The binder covered a patch on a histidine phosphatase family protein from Sphingomonadales, formed by loops, short stretches of helix and a little strand. One part of this surface was rich in basic side chains, while the rest offered mostly aromatic and aliphatic groups, along with exposed backbone. The binder was a helical miniprotein of 69 residues. No experiments were involved: all structures and binding effects were computed.

Target sequence: MKRLALLRHAKSDWDAGASSDFDRPICDEGRTAAQAMGRYIKHSCGEYRHALVSPARRCCETFDAVCCEFDEAPEKVLEDRIYLASAGTLLELVQAQDDGFDELLLVGHNPGLTFLALDLIRLDDNVSDRERIAAKFPTAGFVQLECDVSHWSDVCSSGCDLKLRRYPIEELS

Starting binder: SEDAREAAENLVDLVKRGRPEKARSYFREASMYLPPEARRVFEKIVRDSLKGEKMSEEDKKASRKAIRL

Co-folded model of the target and the binder:
């Protein structure tokens, strides 16, 4: 059993004067949402020990805000290929992971995260939640998939169950 | 919409980093992802940004090619 979690970066600060998209930080509202998501993950899913994180500033800051709620920071790997990646590239990265661990947190960008989730979730599973993901995967949104495989290389289209979907508003209410 | 703005800024960044194939793939995926009204806003922002003075003519040419897909 492999567990793949997808986390979209938190809300960006468009007024911070960033010199590029890559360097754009998250805003205070976004940081608060990410911290709330970190508390949800800790108490509902357990803390992730391994993470692939886009090197974009907003993804790194989101990861830090989420993981400041954990007892121990996960092992973070900054992976350049995640920055604005297609779903196909994201799947390749997941499939290349070490089988020595069974849980992975991926922090990245849309639309690649949305399309990856929709590709991996079994077609007959959670039709309502799949449609909600297709309609919107918001900033600081979190999706956990369970894939009934022994190797990351065997993670494939329609091969996973959607176990959890949690959006920031649900955490803050 | 904020998703349209973010997608447009993301695309322009890929062009500025000299990644025209990735920019083309991103444009196609963002166009499929965004609802129709947001897609129109996205395309307008991208088109307007590509008229800017901050990119080389090669980058502008590559970006225009990417948009036409």

At the outset, the binder's first helix presented Asp3 and Glu6 to the target's basic pocket of Arg8, His9 and Arg58, and ran on past target Trp14, Asp21 and Tyr83. Its second helix lay over target Leu84, Pro111 and Phe115. A script chose the edits, and each mutant was built on and compared with the template, meaning the best design so far. All edits were made in the binder.

## Mutant 1

The p.Ala66Leu mutant was predicted to bind more weakly than the template. Position 66, in the fourth helix, made no lasting contact with the target as either residue, so the interface offered no explanation. The larger leucine may have disturbed the binder's own packing.

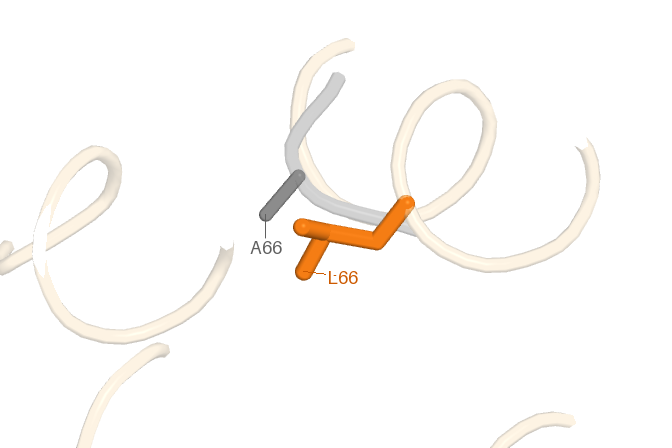
The p.Ala66Leu edit, with no target residue near enough to draw; close-ups show the old side chain in gray, the new one in orange and target residues in blue. Only one of the repeated predictions is pictured each time, with dashes for its possible hydrogen bonds; some don't hold up in repeat predictions, and the text doesn't count them.

## Mutant 2

Given p.Asn10Ser and p.Ala23Leu, predicted binding rose. In the first helix, Asn10 had hydrogen-bonded to target Arg58. The shorter serine bonded to target Asp21 instead and kept the contact with Leu84. Leu23, in the second helix, stayed clear of the target like the alanine before it, although binder Glu29 gained a hydrogen bond to the backbone of target Ala87. A better fit at position 10 and firmer packing within the binder were both plausible, and could not be told apart. This mutant became the template.

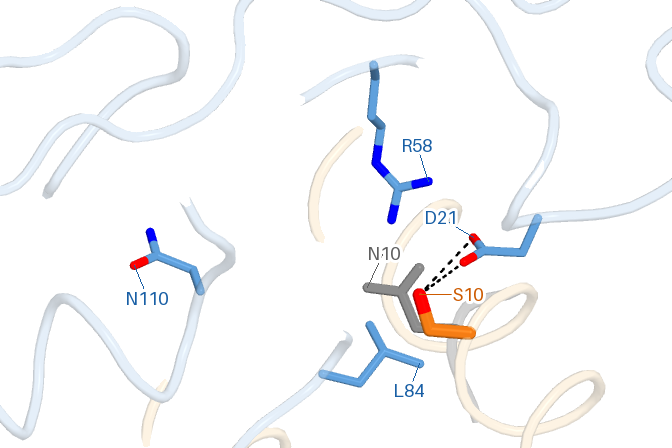
The p.Asn10Ser edit among target Asp21, Arg58, Leu84 and Asn110.

## Mutant 3

With p.Glu6Ala and p.Lys22Glu, computed affinity was far lower than the template's. Glu6 had formed salt bridges with target Arg8 and Arg58 and a hydrogen bond with His9, whereas alanine kept only the contact with Trp14. In the second helix, Lys22 had hydrogen-bonded to the backbone of target Tyr83, and glutamate, which cannot donate to a carbonyl, lost touch. Binder Tyr33 also let go of target Asn110 and Thr114. Removing a carboxylate from the basic pocket was a likely cause, though the charge reversal may have contributed.

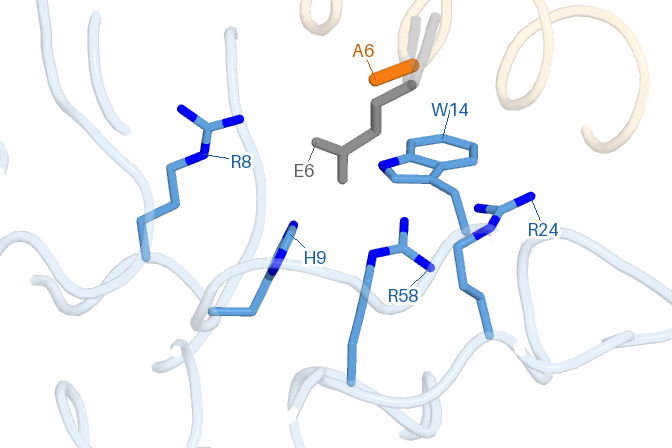
The p.Glu6Ala edit with target Arg8, His9, Trp14, Arg24 and Arg58.

## Mutant 4

The pair p.Asp13Asn and p.Lys22Trp was notable for sharply impairing predicted binding. In the template, Asp13 of the first helix lay against target Asp21 and hydrogen-bonded to Tyr83, whose backbone engaged binder Lys22. The mutant could not be placed reliably on the target, so its contacts were unknown. Asparagine is a weaker hydrogen-bond acceptor than aspartate and tryptophan is much bulkier than lysine, so either might have loosened the hold on Tyr83.

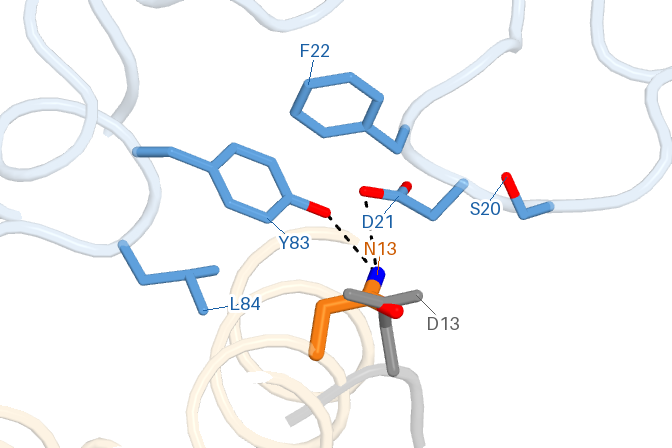
The p.Asp13Asn edit near target Asp21, Phe22, Tyr83 and Leu84.

## Mutant 5

The p.Ala66Leu edit, now made on the template carrying Ser10 and Leu23, again gave weaker predicted binding. As before, neither side chain engaged the target. The same result in a second background suggested that the fourth helix accommodated alanine better than leucine here.

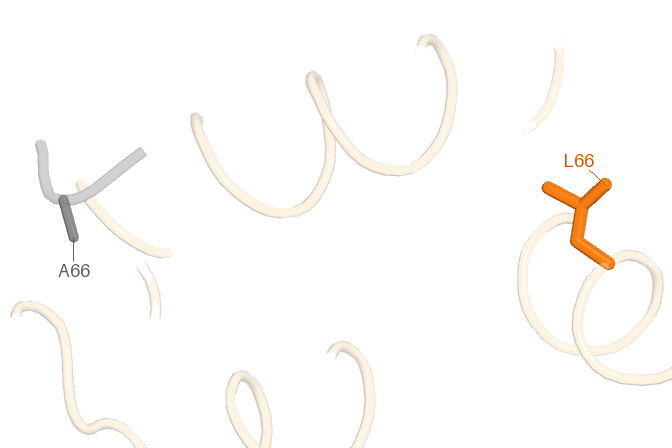
The p.Ala66Leu edit, with the old binder laid onto the new pose and no target residue near enough to draw.

## Mutant 6

Given p.Lys22Met and p.Tyr33Ile, modelled binding stayed about level. Methionine gave up the hydrogen bond to the backbone of target Tyr83 and only grazed Tyr83 and Leu84. Isoleucine, in the second helix, lost the tyrosine's hydrogen bond to target Asn110 and its contact with Thr114, but still rested on Asn110, Pro111 and Phe115. Binder Glu29 lost its contacts with target Ser86 and Ala87. These polar interactions therefore seemed dispensable, at least while nonpolar packing remained. The template was kept.

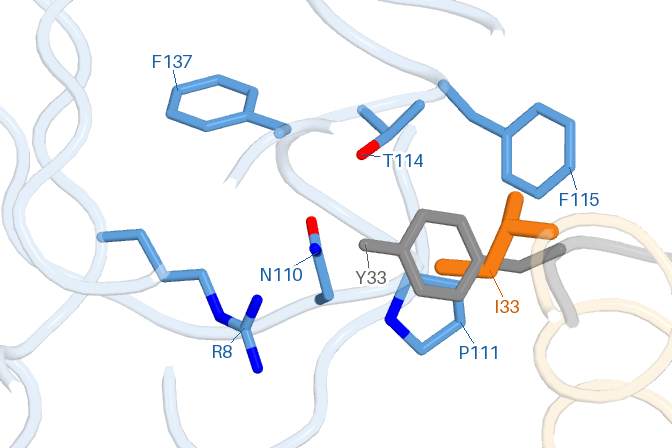
The p.Tyr33Ile edit beside target Asn110, Pro111, Thr114 and Phe115.

## Mutant 7

With p.Ser10Asp, p.Arg17Lys and p.Ser31Ala, predicted affinity was much lower, and no dependable binding mode emerged. Ser10 had hydrogen-bonded to target Asp21, Arg17 had only brushed target Phe22 and Tyr83, and Ser31 had made no lasting contact. Aspartate at position 10 would have put a negative charge beside Asp21, where neutral serine and asparagine had both been accommodated. That made it the chief suspect, although it was not tested alone.

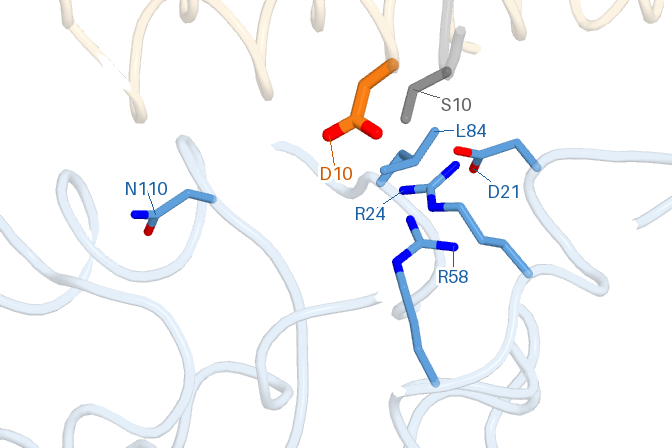
The p.Ser10Asp edit among target Asp21, Arg24, Arg58, Leu84 and Asn110.

## Mutant 8

The combination of p.Glu6Tyr, p.Glu29Phe and p.Tyr33Asn deserved attention because it severely weakened computed binding. Its position on the target was too uncertain to reveal new contacts. Tyrosine could not have reproduced the salt bridges of Glu6 with target Arg8 and Arg58. Phenylalanine could not have matched the hydrogen bond of Glu29 to the backbone of target Ala87, and asparagine offered less surface than Tyr33 for target Pro111 and Phe115. Both contacting helices had changed, so no single edit could be blamed.

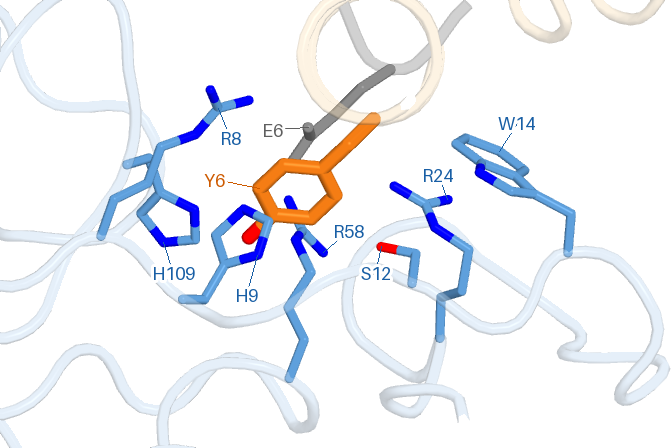
The p.Glu6Tyr edit, with the mutant laid onto the earlier design's pose, near target Arg8, His9, Trp14 and Arg58.

## Mutant 9

The mutant carrying p.Asp3Glu and p.Glu9Val was expected to bind on par with the template, and did not replace it. The longer acid at position 3 preserved the salt bridge with target Arg8. Valine rested on target Trp14, as Glu9 had, and also touched Asp21, suggesting that position 9 supplied packing more than charge. Binder Glu6 lost its links to target His9 and Arg58, and Ser10 its bond to Asp21, without evident net cost. Both acids still paired with Arg8.

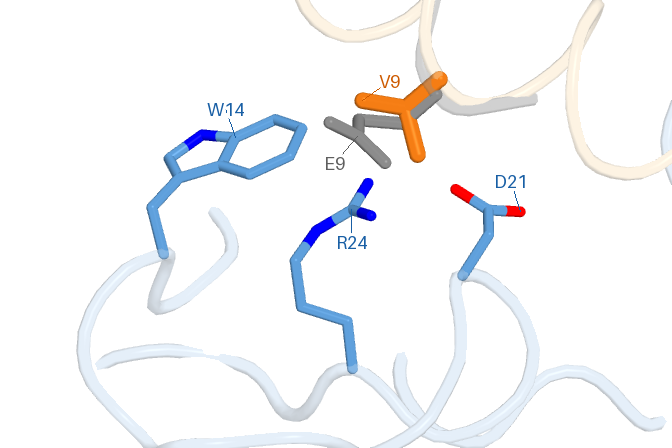
The p.Glu9Val edit with target Trp14, Asp21 and Arg24.

## Mutant 10

Given p.Glu2Arg alone, predicted binding dropped steeply. Glu2, at the start of the first helix, had made only glancing contact with target Lys11 and Trp14. Arginine lay against Lys11, bringing positive charges together at the edge of an already basic pocket. Repulsion was the natural inference: a residue that had hardly engaged the target could still be costly when given the same charge as its surroundings.

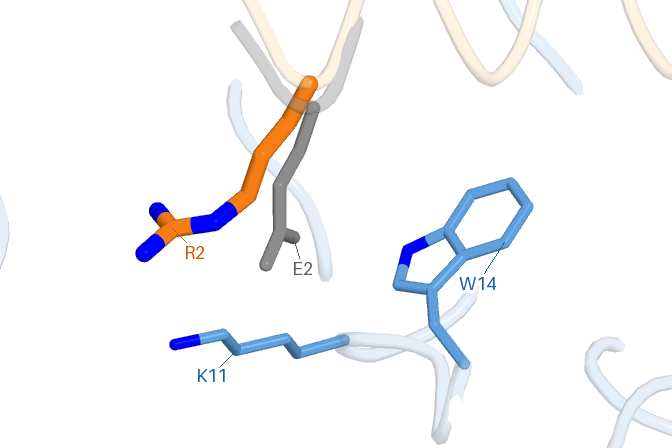
The p.Glu2Arg edit beside target Lys11 and Trp14.

## Mutant 11

With p.Asp13Asn and p.Glu29Ala, modelled affinity was far below the template's, and the complex had no reliable geometry. Asp13 had hydrogen-bonded to target Tyr83. Glu29 had spanned target Ser86, Pro111 and Phe115 and bonded to the backbone of Ala87, a reach that alanine lacked. The shared p.Asp13Asn edit, also present in mutant 4, pointed toward a need for the aspartate, but each time its partner edit could have been responsible.

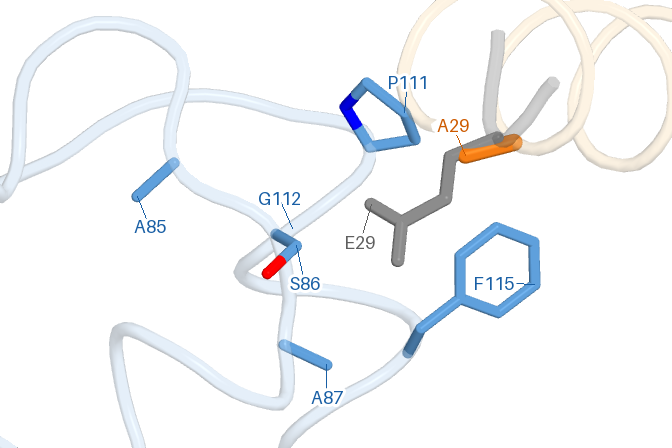
The p.Glu29Ala edit near target Ser86, Ala87, Pro111 and Phe115.

## Mutant 12

The p.Ala7Ile edit was notable for improving predicted binding. Neither residue made lasting contact with the target, and the only change noted at the interface was that binder Tyr33 no longer packed against target Asn110. The contacts thus did not account for the gain. Isoleucine may have filled space within the binder and steadied the first helix next to Glu6. This mutant became the template.

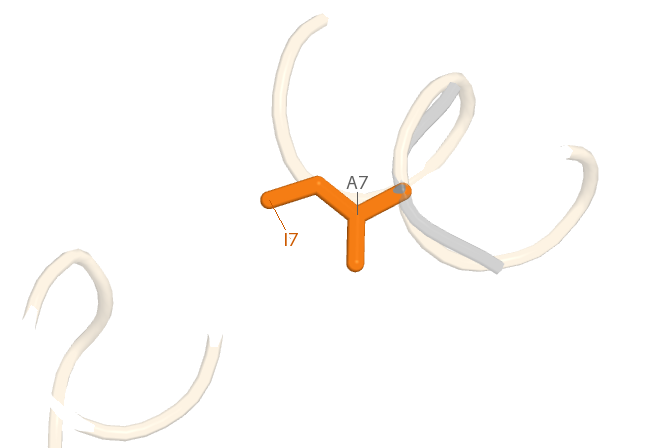
The p.Ala7Ile edit, with no target residue near enough to draw.

## Mutant 13

The mutant with p.Glu2Ser and p.Arg5Met was predicted to bind about as well as the template, which was retained. Serine lost the glutamate's contact with target Lys11, while methionine lay on target Trp14 just as arginine had. Binder Ser10 lost its bond to target Asp21. Set beside mutant 10, this suggested that position 2 needed to avoid a positive charge more than to carry a negative one. At position 5, a long neutral chain apparently served against the indole ring.

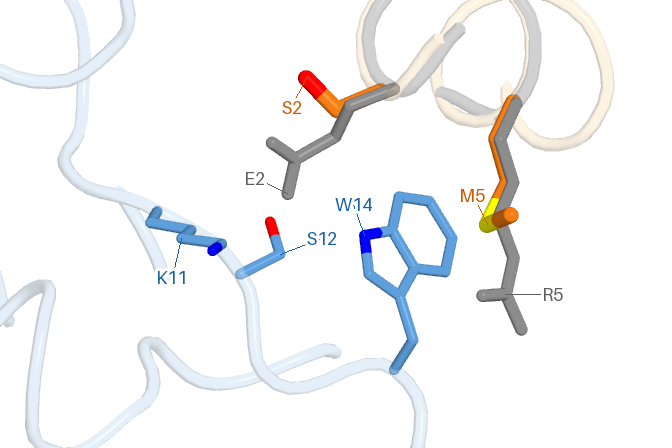
The p.Arg5Met and p.Glu2Ser edits with target Lys11, Ser12 and Trp14.

## Mutant 14

Given p.Glu9Leu and p.Tyr26Phe, computed binding was essentially unchanged. Leucine kept the contact with target Trp14, as valine had earlier. In the second helix, phenylalanine covered target Leu84 and Pro111 as tyrosine had, implying that the hydroxyl added little on this nonpolar patch. The bond from binder Ser10 to target Asp21 again disappeared without apparent penalty. Neither edit was carried forward.

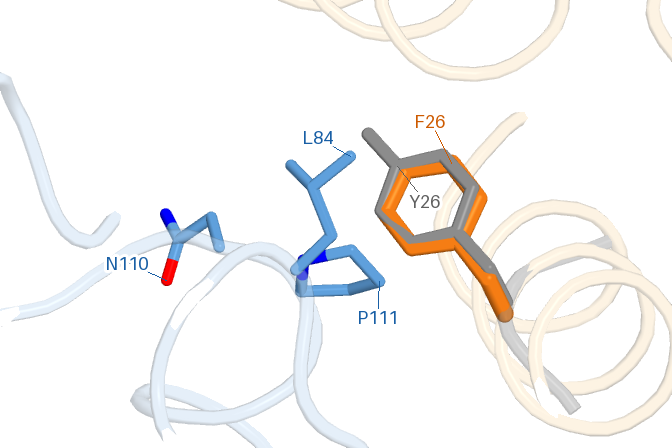
The p.Tyr26Phe edit beside target Leu84, Asn110 and Pro111.

## Mutant 15

With p.Arg19Glu, p.Met32Pro and p.Glu43Arg, predicted affinity was higher than the template's. Position 19, in a loop, and position 43, in the third helix, were out of contact before and after. Proline, in the second helix, gave up the methionine's contact with target Phe115. Binder Tyr33 also lost its hold on target Asn110, Thr114 and Phe115, while Ala30 settled against Pro111. These mostly lost contacts did not explain the gain. Proline may have reshaped the end of the helix, or the exchanged charges may have suited the binder's fold. All three edits entered the template.

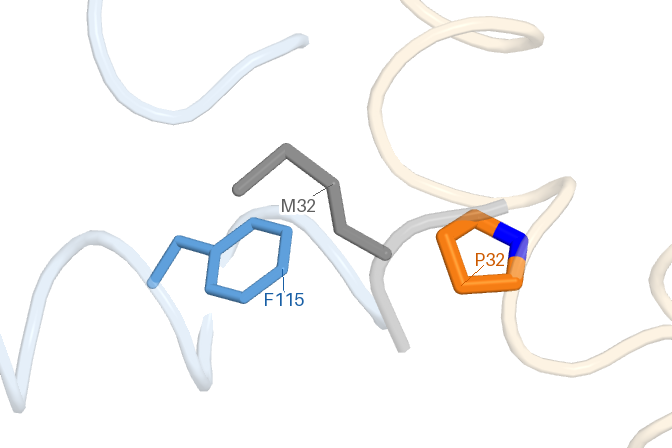
The p.Met32Pro edit with target Phe115.

## Mutant 16

The p.Val12Leu edit was of interest because it left modelled binding about where it was. Although position 12 adjoined Asp13 in the first helix, neither valine nor leucine engaged the target. The binder apparently had room for the slightly larger side chain, and the template stood.

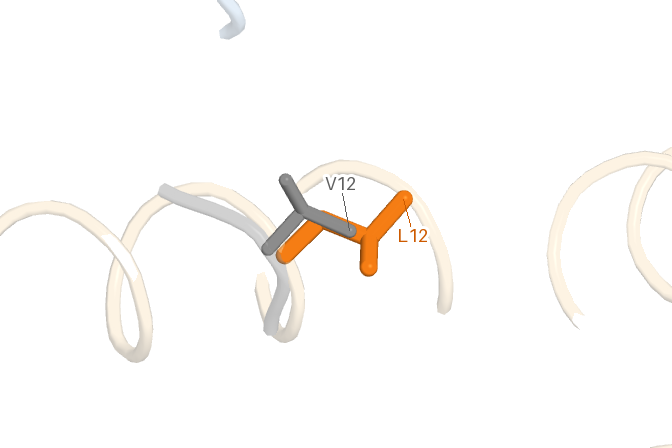
The p.Val12Leu edit, with no target residue near enough to draw.

## Mutant 17

The p.Arg17Pro mutant was expected to bind more weakly than the template. Arg17 had rested against target Tyr83, and proline lost that contact. Binder Asp13 also traded its hydrogen bond with Tyr83 for one with the backbone of target Asp21, bringing the two acids close. Proline lacks a backbone NH and probably distorted the end of the first helix, weakening the hold on Tyr83. The edit was dropped.

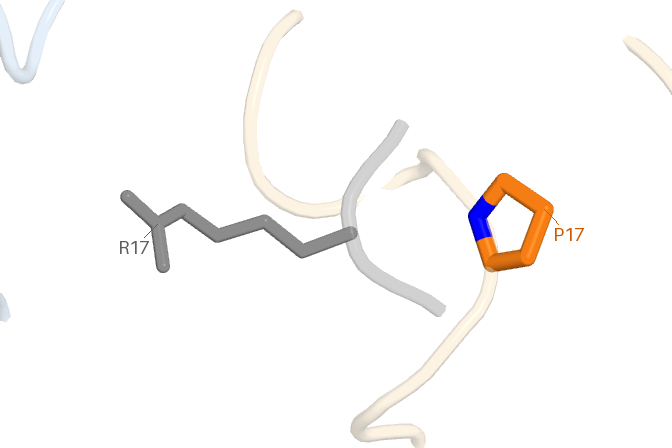
The p.Arg17Pro edit, with the old binder laid onto the new pose and no target residue near enough to draw.

## The resulting design

The best design was mutant 15, which carried p.Ala7Ile, p.Asn10Ser, p.Arg19Glu, p.Ala23Leu, p.Met32Pro and p.Glu43Arg. It was predicted to bind far better than the starting binder, with a confidently modelled interface.

Final binder: SEDAREIAESLVDLVKRGEPEKLRSYFREASPYLPPEARRVFRKIVRDSLKGEKMSEEDKKASRKAIRL

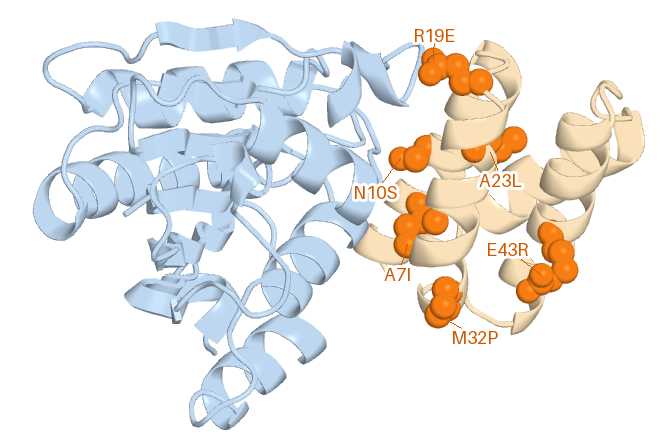
The whole final complex, with the target in pale blue, the binder in pale orange and side chains that differ from the start as orange spheres.

The predictions favored acids at binder positions 3 and 6, facing the basic pocket around target Arg8, with either aspartate or glutamate serving at 3. Positions 5 and 9 needed side chains able to lie on target Trp14, and these could be uncharged. A small neutral polar residue suited position 10, beside target Asp21 and Leu84. Asp13 and Arg17 were best kept against target Tyr83, with Leu14 on target Leu84.

On the second helix, the predictions supported an aromatic ring at position 26 over target Leu84 and Pro111, Ala30 against Pro111, and Glu29 reaching target Ser86, Ala87 and Phe115. The hydrogen bonds of binder Lys22 and Tyr33 appeared optional. Of the retained edits, only Ser10 touched the target, so support from within the binder, as inferred for Ile7, also seemed to matter.

The predictions argued directly against arginine at binder position 2, proline at 17 and leucine at 66. Less certainly, because the edits came in combination, they disfavored removing the acids at 6, 13 or 29, adding an acid at 10, and placing glutamate or tryptophan at 22.